Side-chain changes in a nanobody against an ATP-cone domain-containing protein

The target is an ATP-cone domain-containing protein from the Patescibacteria group: MYKVEKKDGTLEDFDRGKIINGAARAGASPEEAEKIADAIETWLPTAAKDNVVNSMVIRTKGLEVFRSLNPEAAAKFESYKKPEA

The starting nanobody, numbered sequentially rather than by an antibody scheme, is: QVQLQESGGGLVQPGGSLRLSCAASGRTSSEYFMGWFRQAPGKGREFVASIYSIGGYTDYTDSVKGRFTISRDNAKNTMYLQMNNLKPEDTATYYCARTDPAGVSYRASGYDHWGQGTQVTVSS

Computed backbone of the complex, before any changes:
Amino acid sequence: MYKVEKKDGTLEDFDRGKIINGAARAGASPEEAEKIADAIETWLPTAAKDNVVNSMVIRTKGLEVFRSLNPEAAAKFESYKKPEA
Amino acid sequence: QVQLQESGGGLVQPGGSLRLSCAASGRTSSEYFMGWFRQAPGKGREFVASIYSIGGYTDYTDSVKGRFTISRDNAKNTMYLQMNNLKPEDTATYYCARTDPAGVSYRASGYDHWGQGTQVTVSS
């Protein structure tokens, strides 16, 4: 199963629910949030190395998909800058 | 075919400073990590610092935070590691590395291109 490399180097299990929740908070519809999560999951094998992917790489892919579906919500999501992200 | 060449290593006294450079030629993607790893005699290769090509995000191993700064000059296609307040435990061969494409930043096994290494020795 895929693991996510966090900023501090620790690994967490990949959790599509976090993607869905983040998109929804920015104003994505349930259908859009599911599409973003699906696109990320389909893409993970091409990006992962030994089943690990950095969280910033996931964020970059997620924003790319989000912008294609709902530019306004994607801009809002991008404005949710986190100090340690 | 990406090629990386480190420079700037040397002998320095404790408390001193060095700046390592990593000149890169050739590129295959716009999304990547570049990083510095180091290997002391009798030890494995360990992560020191990384910089992400998008957004300028940087990460550091705890033992160098506040002393080392990773940066990149895109015009020169060169990555730097500014090392201040050097300590004997920083003595190692320092390697620059680049992913192709981006995937991980902390794991050496995830880096696809490596320099040949530059020696840093911190001794009185």

All structures and binding effects described here are predicted by computation, and none has been measured.

T99L in the binder: keep or toss, as far as binding goes? Prediction: toss; binding worsens sharply. The binder's T99, in CDR3, only grazes the target's K49, yet with leucine there the complex cannot be modelled with confidence. So slight a contact does not explain the loss, though the larger side chain may disturb the shape of the loop. The starting sequence remains the working design.

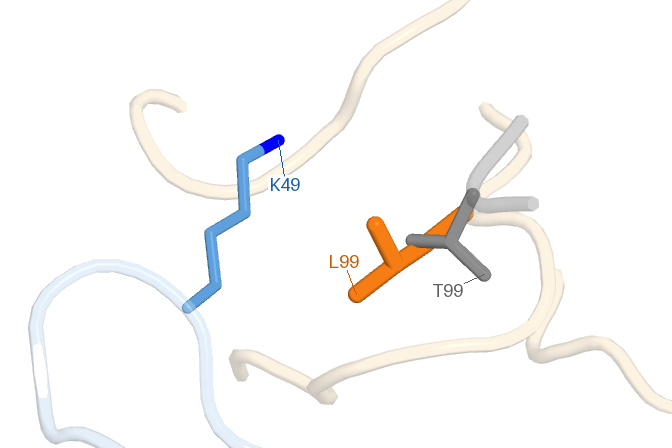
T99L beside the target's K49, with the old side chain in gray, the new one in orange and the target in blue. Throughout, dashed lines are the polar contacts of just the one model drawn; the text counts only contacts that most of the models share.

Would you expect R107D to loosen this binder's hold on the target? Prediction: yes, it loosens a great deal. R107 in CDR3 rests against the target's V52, and the aspartate mutant has no dependable placement on the target. Arginine has a long hydrocarbon stem that can cover a valine, which a short, negatively charged side chain probably cannot do. The change is dropped.

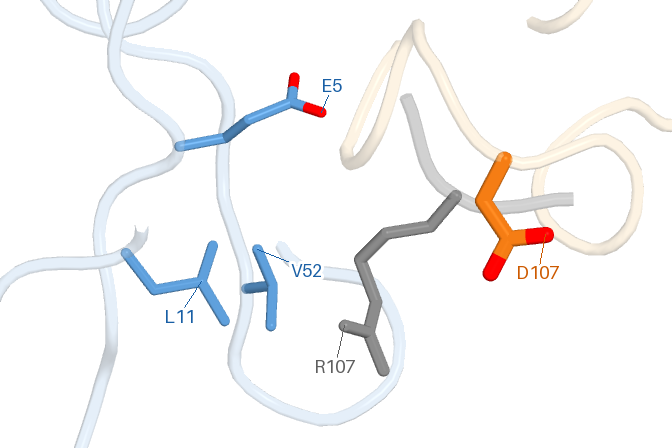
R107D, with the target's E5, L11 and V52.

Up, down or flat: where does E31Q send binding? Prediction: far down. E31 in CDR1 lies against the target's T60, whereas glutamine forms a hydrogen bond with the target's E64. Removing a negative charge near a glutamate looks reasonable, and these contacts do not account for the large setback. A new hydrogen bond is no guarantee of a better design, and E31 stays.

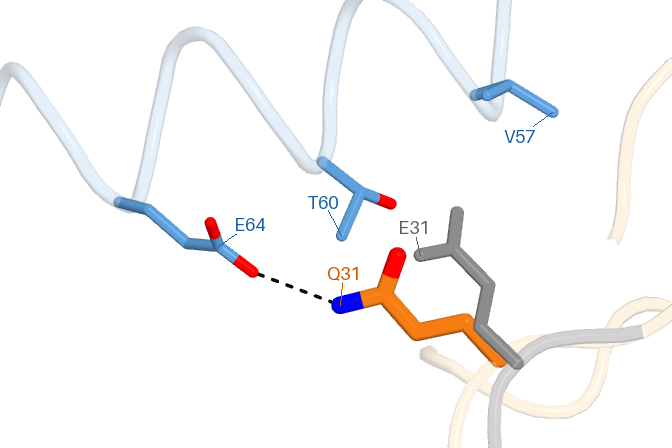
E31Q near the target's V57, T60 and E64.

What is the effect of Y52R on binding? Prediction: negative, and strongly so. Y52 in CDR2 sits against M56 and V57 on a target helix and hydrogen-bonds to T60 on that helix. With arginine, no reliable complex emerges. A flexible, charged side chain is probably a poor substitute for a flat ring on this largely hydrophobic patch, and the working design keeps its tyrosine.

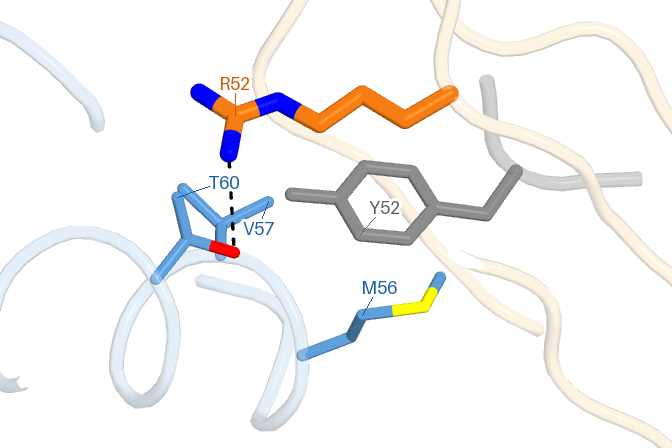
Y52R and the target's M56, V57 and T60.

For binding, is Y106P one to keep or toss? Prediction: toss; binding is much worse. Y106 in CDR3 lies across the target's E5, K7, D8 and G9. Its side chain hydrogen-bonds to the backbone of K7, and its own backbone bonds to E5. The proline mutant cannot be placed with any certainty. Proline lacks a backbone NH and restricts how a loop bends, either of which could spoil the bond to E5.

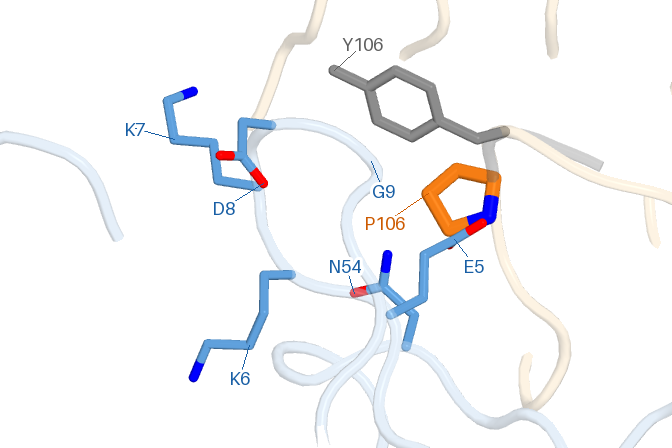
Y106P laid onto the earlier design's pose, with the target's E5 through G9 and N54.

Should D100S weaken the binder's grip? Prediction: yes, severely. D100 in CDR3 has only a glancing contact with the target's K49, but serine leaves the binding arrangement uncertain. The direct contact offers little explanation. Like its neighbor T99, this aspartate may help support the loop, and it is retained.

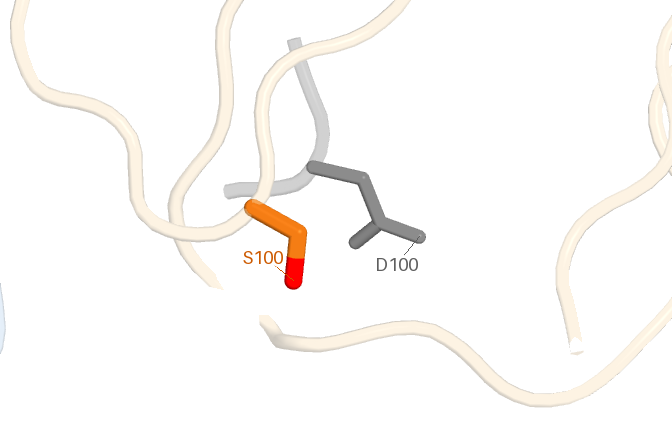
D100S, with no target residue near enough to be drawn.

Does binding go up, go down or stay flat with R107T? Prediction: down, by a wide margin. The binder's arginine leans on the target's V52, and threonine, like aspartate before it, yields no trustworthy complex. Since threonine is neutral, an added negative charge cannot explain both results. The position seems to need arginine's reach, its positive charge or both, so R107 stays.

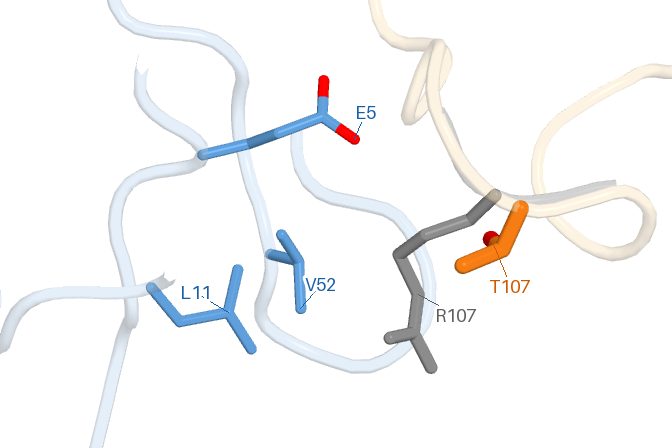
R107T superimposed on the earlier design's pose, with the target's E5, L11 and V52.

What verdict describes the effect of D59N on binding? Prediction: positive. D59 in CDR2 presses against the target's K7, while asparagine only brushes it. An acid next to a lysine might look worth preserving, but this pair forms no salt bridge in the model. The lighter contact does not explain the gain; perhaps a neutral amide is easier to shield from water at the interface. D59N joins the working design.

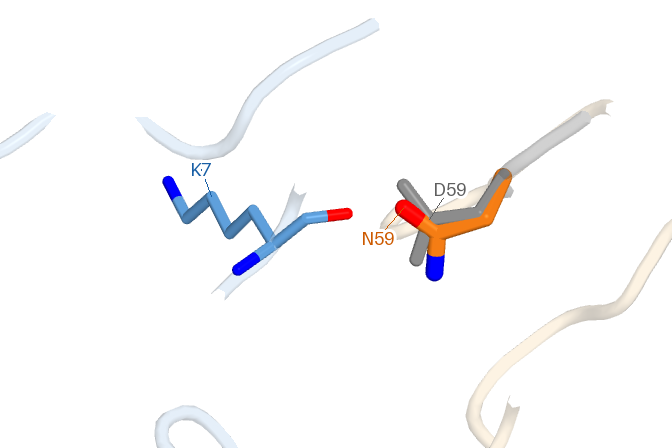
D59N next to the target's K7.

Y57L: keep or toss, judged on binding? Prediction: toss; binding falls steeply. Y57 in CDR2 touches the target's M56, and with leucine the binder finds no convincing position on the target. Leucine is normally a reasonable partner for methionine, so hydrophobic character alone does not appear to be what this position needs.

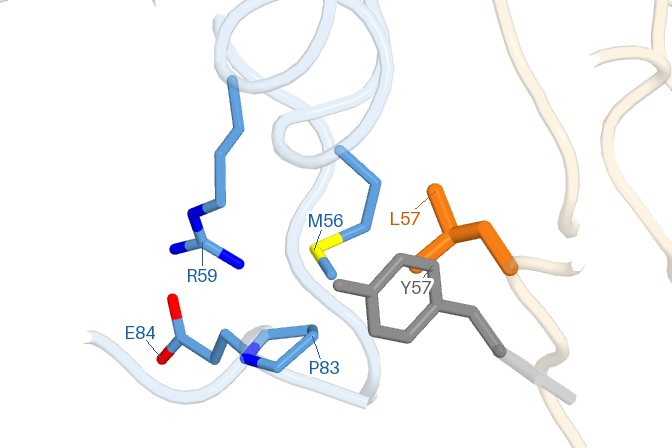
Y57L among the target's M56, R59, P83 and E84.

Would you expect A102P to loosen the hold on the target? Prediction: yes, it loosens. A102 in CDR3 just reaches the target's A47 and V57, and proline makes fuller contact with V57. That closer fit is apparently outweighed by something else, possibly the constraint proline puts on the backbone beside the binder's G103, which hydrogen-bonds to the target's N54. Alanine is kept.

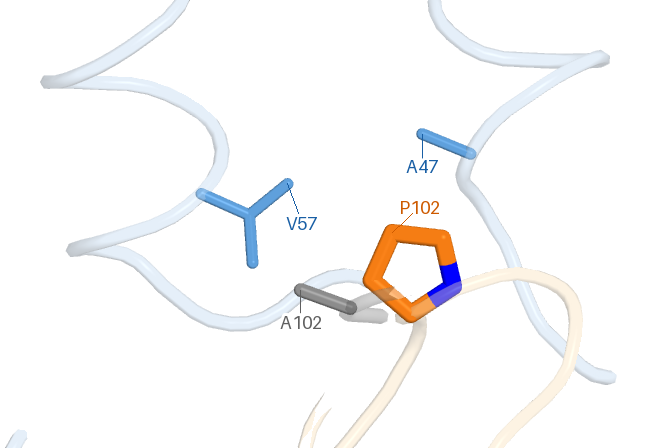
A102P, with the target's A47 and V57.

Up, down or flat: how does the S105A mutant affect binding? Prediction: flat. The hydroxyl of S105 in CDR3 hydrogen-bonds to the target's E5 and N54, and its backbone also bonds to E5. Alanine preserves only the backbone bond. The hydroxyl's bonds may do little more than repay the cost of taking it out of water. With nothing gained, the working design keeps serine.

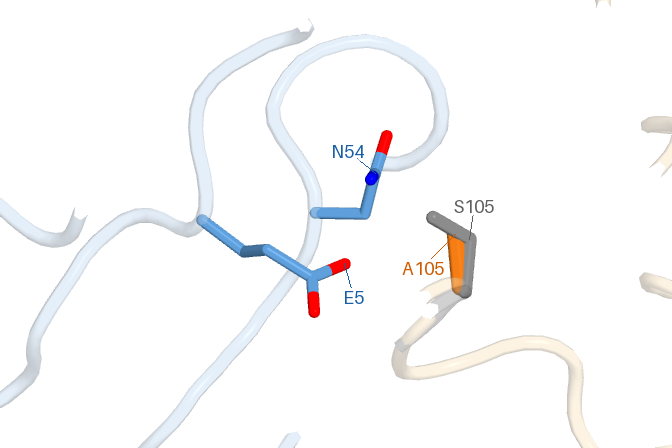
S105A beside the target's E5 and N54.

What does V104K do for binding? Prediction: negative, heavily so. In the working design, V104 of CDR3 nestles against the target's K49 and V52. The lysine mutant gives no credible bound structure. A likely reason is that it replaces a compact hydrophobic group with a long, positive one next to a lysine of the target. The change is discarded.

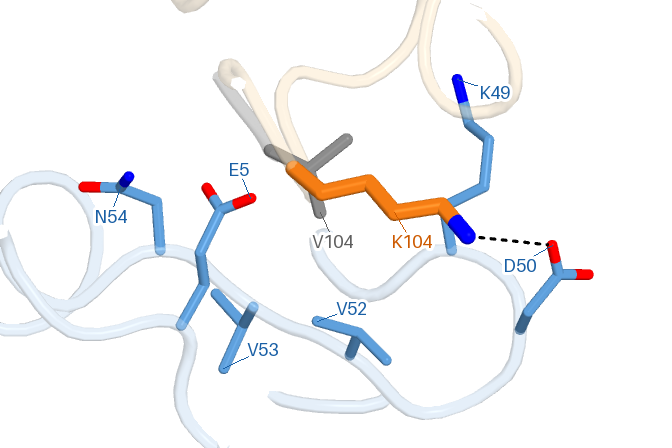
V104K, with the target's E5, K49, D50, V52, V53 and N54.

Keep or toss Y106A, where binding is concerned? Prediction: either; binding is about the same. Alanine gives up the tyrosine's contacts with the target's E5, K7, D8 and G9, but retains the backbone hydrogen bond to E5. Meanwhile the binder's Y57 comes against the target's K7, and its N59 bonds to the K7 backbone, which may compensate. Set beside the proline result, this suggests that the backbone at 106 matters more than the ring. The change is not carried forward.

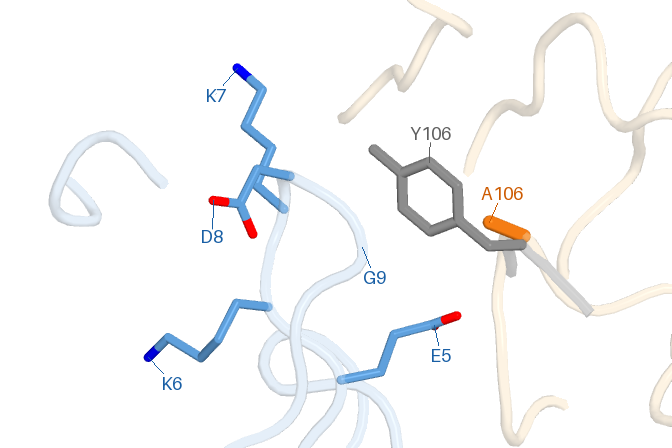
Y106A alongside the target's E5, K6, K7, D8 and G9.

Is Y106R likely to loosen the binder's hold? Prediction: no, it tightens it. Arginine preserves the backbone bond to the target's E5, the hydrogen bond to the K7 backbone and the contact with D8 and G9, though it no longer lies against E5. The binder's Y57 also gains contact with K7. No salt bridge appears, but a positive charge near the acidic E5 and D8 plausibly offers something that neither tyrosine nor alanine can. The working design is now D59N+Y106R.

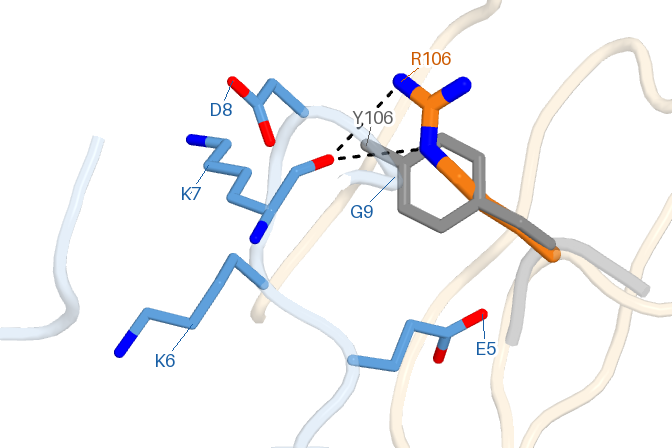
Y106R and the target's stretch from E5 to G9.

With G103D, is binding up, down or flat? Prediction: sharply down. G103 in CDR3 makes a backbone-to-backbone hydrogen bond with the target's N54. Aspartate keeps it and adds a salt bridge with the target's K49, against which it also rests. However, K49 loses its hydrogen bond to the backbone of the binder's P101 and its contact with the binder's V104. The acid may draw the lysine out of a better arrangement, or the loop may need glycine's flexibility. G103 stays.

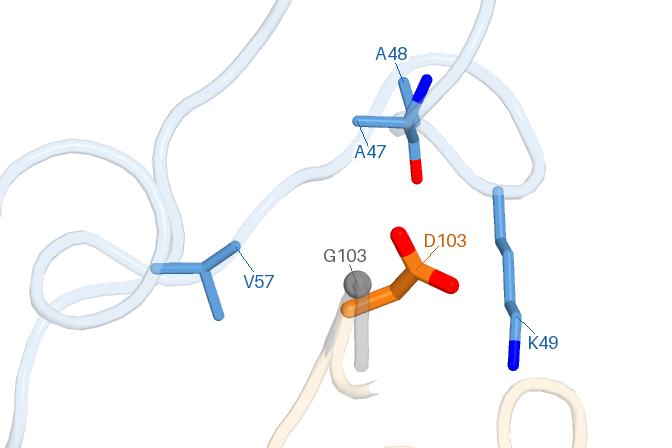
G103D near the target's A47, A48, K49 and V57.

What is the effect of S109K on binding? Prediction: neutral. S109 in CDR3 scarcely meets the target's D50, while lysine reaches it and forms a salt bridge. Charge pairs at the edge of an interface often bring little, because water competes for both partners and the lysine loses freedom of movement. That may be the case here, and serine remains.

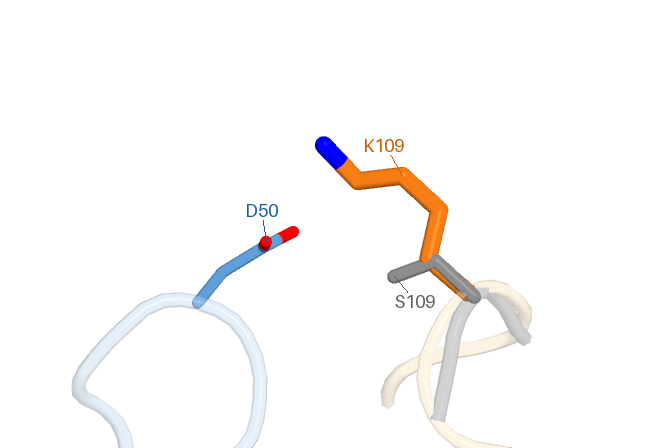
S109K beside the target's D50.

Y52F: keep or toss, for binding's sake? Prediction: toss; binding worsens. Phenylalanine still covers the target's M56 and V57, but has no hydroxyl to bond with T60. Elsewhere, the binder's E31 loses touch with the target's T60, and its V104 with the target's K49. The setback is milder than that of Y52R, which suggests that both the ring and the hydroxyl contribute.

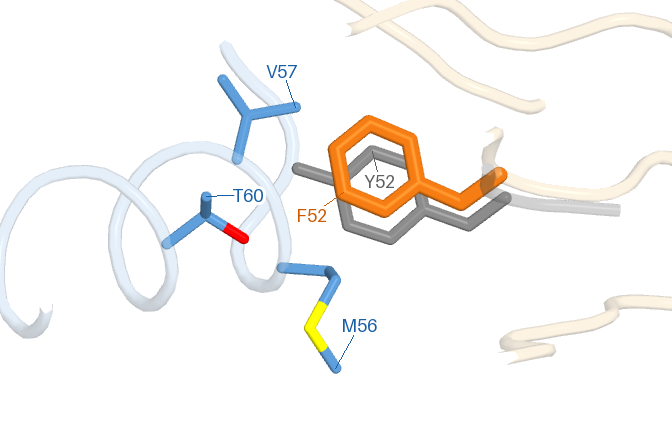
Y52F, with the target's M56, V57 and T60.

Would you expect Y57D to weaken the hold on the target? Prediction: no, it strengthens it. The binder's Y57 lies against the target's K7 and M56, whereas aspartate only skims M56 and E84. The binder's I54 now meets the target's T60 and its R106 meets E5, while its E31 and V104 lose contact with T60 and K49, respectively. The gain may come from this reseating. The contacts do not show why aspartate helps where leucine hurts, and leucine was tried before Y106R was present. Y57D enters the working design.

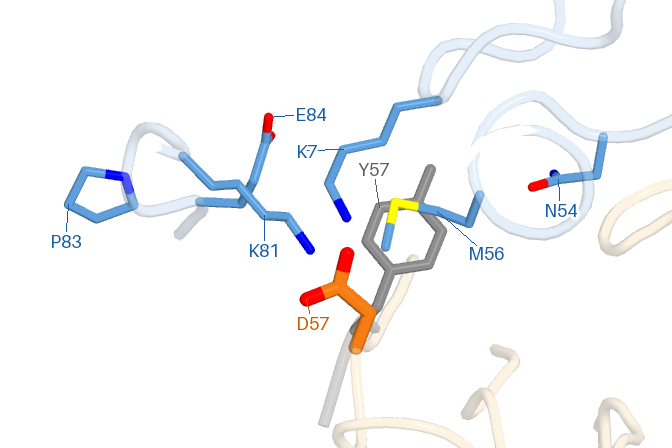
Y57D among the target's K7, N54, M56, K81, P83 and E84.

The best design overall is Y57D+D59N+Y106R, predicted to bind far better than the starting nanobody: QVQLQESGGGLVQPGGSLRLSCAASGRTSSEYFMGWFRQAPGKGREFVASIYSIGGDTNYTDSVKGRFTISRDNAKNTMYLQMNNLKPEDTATYYCARTDPAGVSRRASGYDHWGQGTQVTVSS

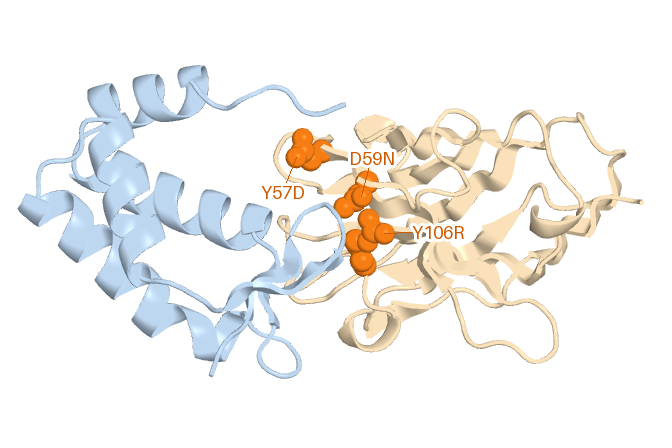
The whole final complex, with the target in pale blue, the binder in pale orange and the side chains of Y57D+D59N+Y106R as orange spheres.

Against this target, the predictions favor a binder whose CDR3 backbone does much of the work. The binder's P101 and G110 bond to the target's K49, G103 to N54, and S105 and R106 to E5, all through their main chain. Around these bonds, the preferred side chains are a compact hydrophobic valine at 104 and a long arginine at 107, both against the target's V52, and an arginine at 106 near the target's E5 and D8. The binder's D112 forms a salt bridge with K49 and its F33 covers the target's N54 and V57, though no mutant tests either.

In CDR2, the predictions favor tyrosine at 52, with a ring for the target's M56 and V57 and a hydroxyl for T60. They prefer a neutral amide at 59, beside the target's K7, and aspartate at 57, where leucine fares badly.

They argue against proline at binder positions 102 and 106, a positive charge at 52 or 104, and a short side chain at 107. They also favor leaving the binder's E31, T99, D100 and G103 alone, although each is tested with a single replacement. Added polar contacts deserve caution: the salt bridges at 103 and 109 and the hydrogen bond at 31 all form in the models, and none improves predicted binding.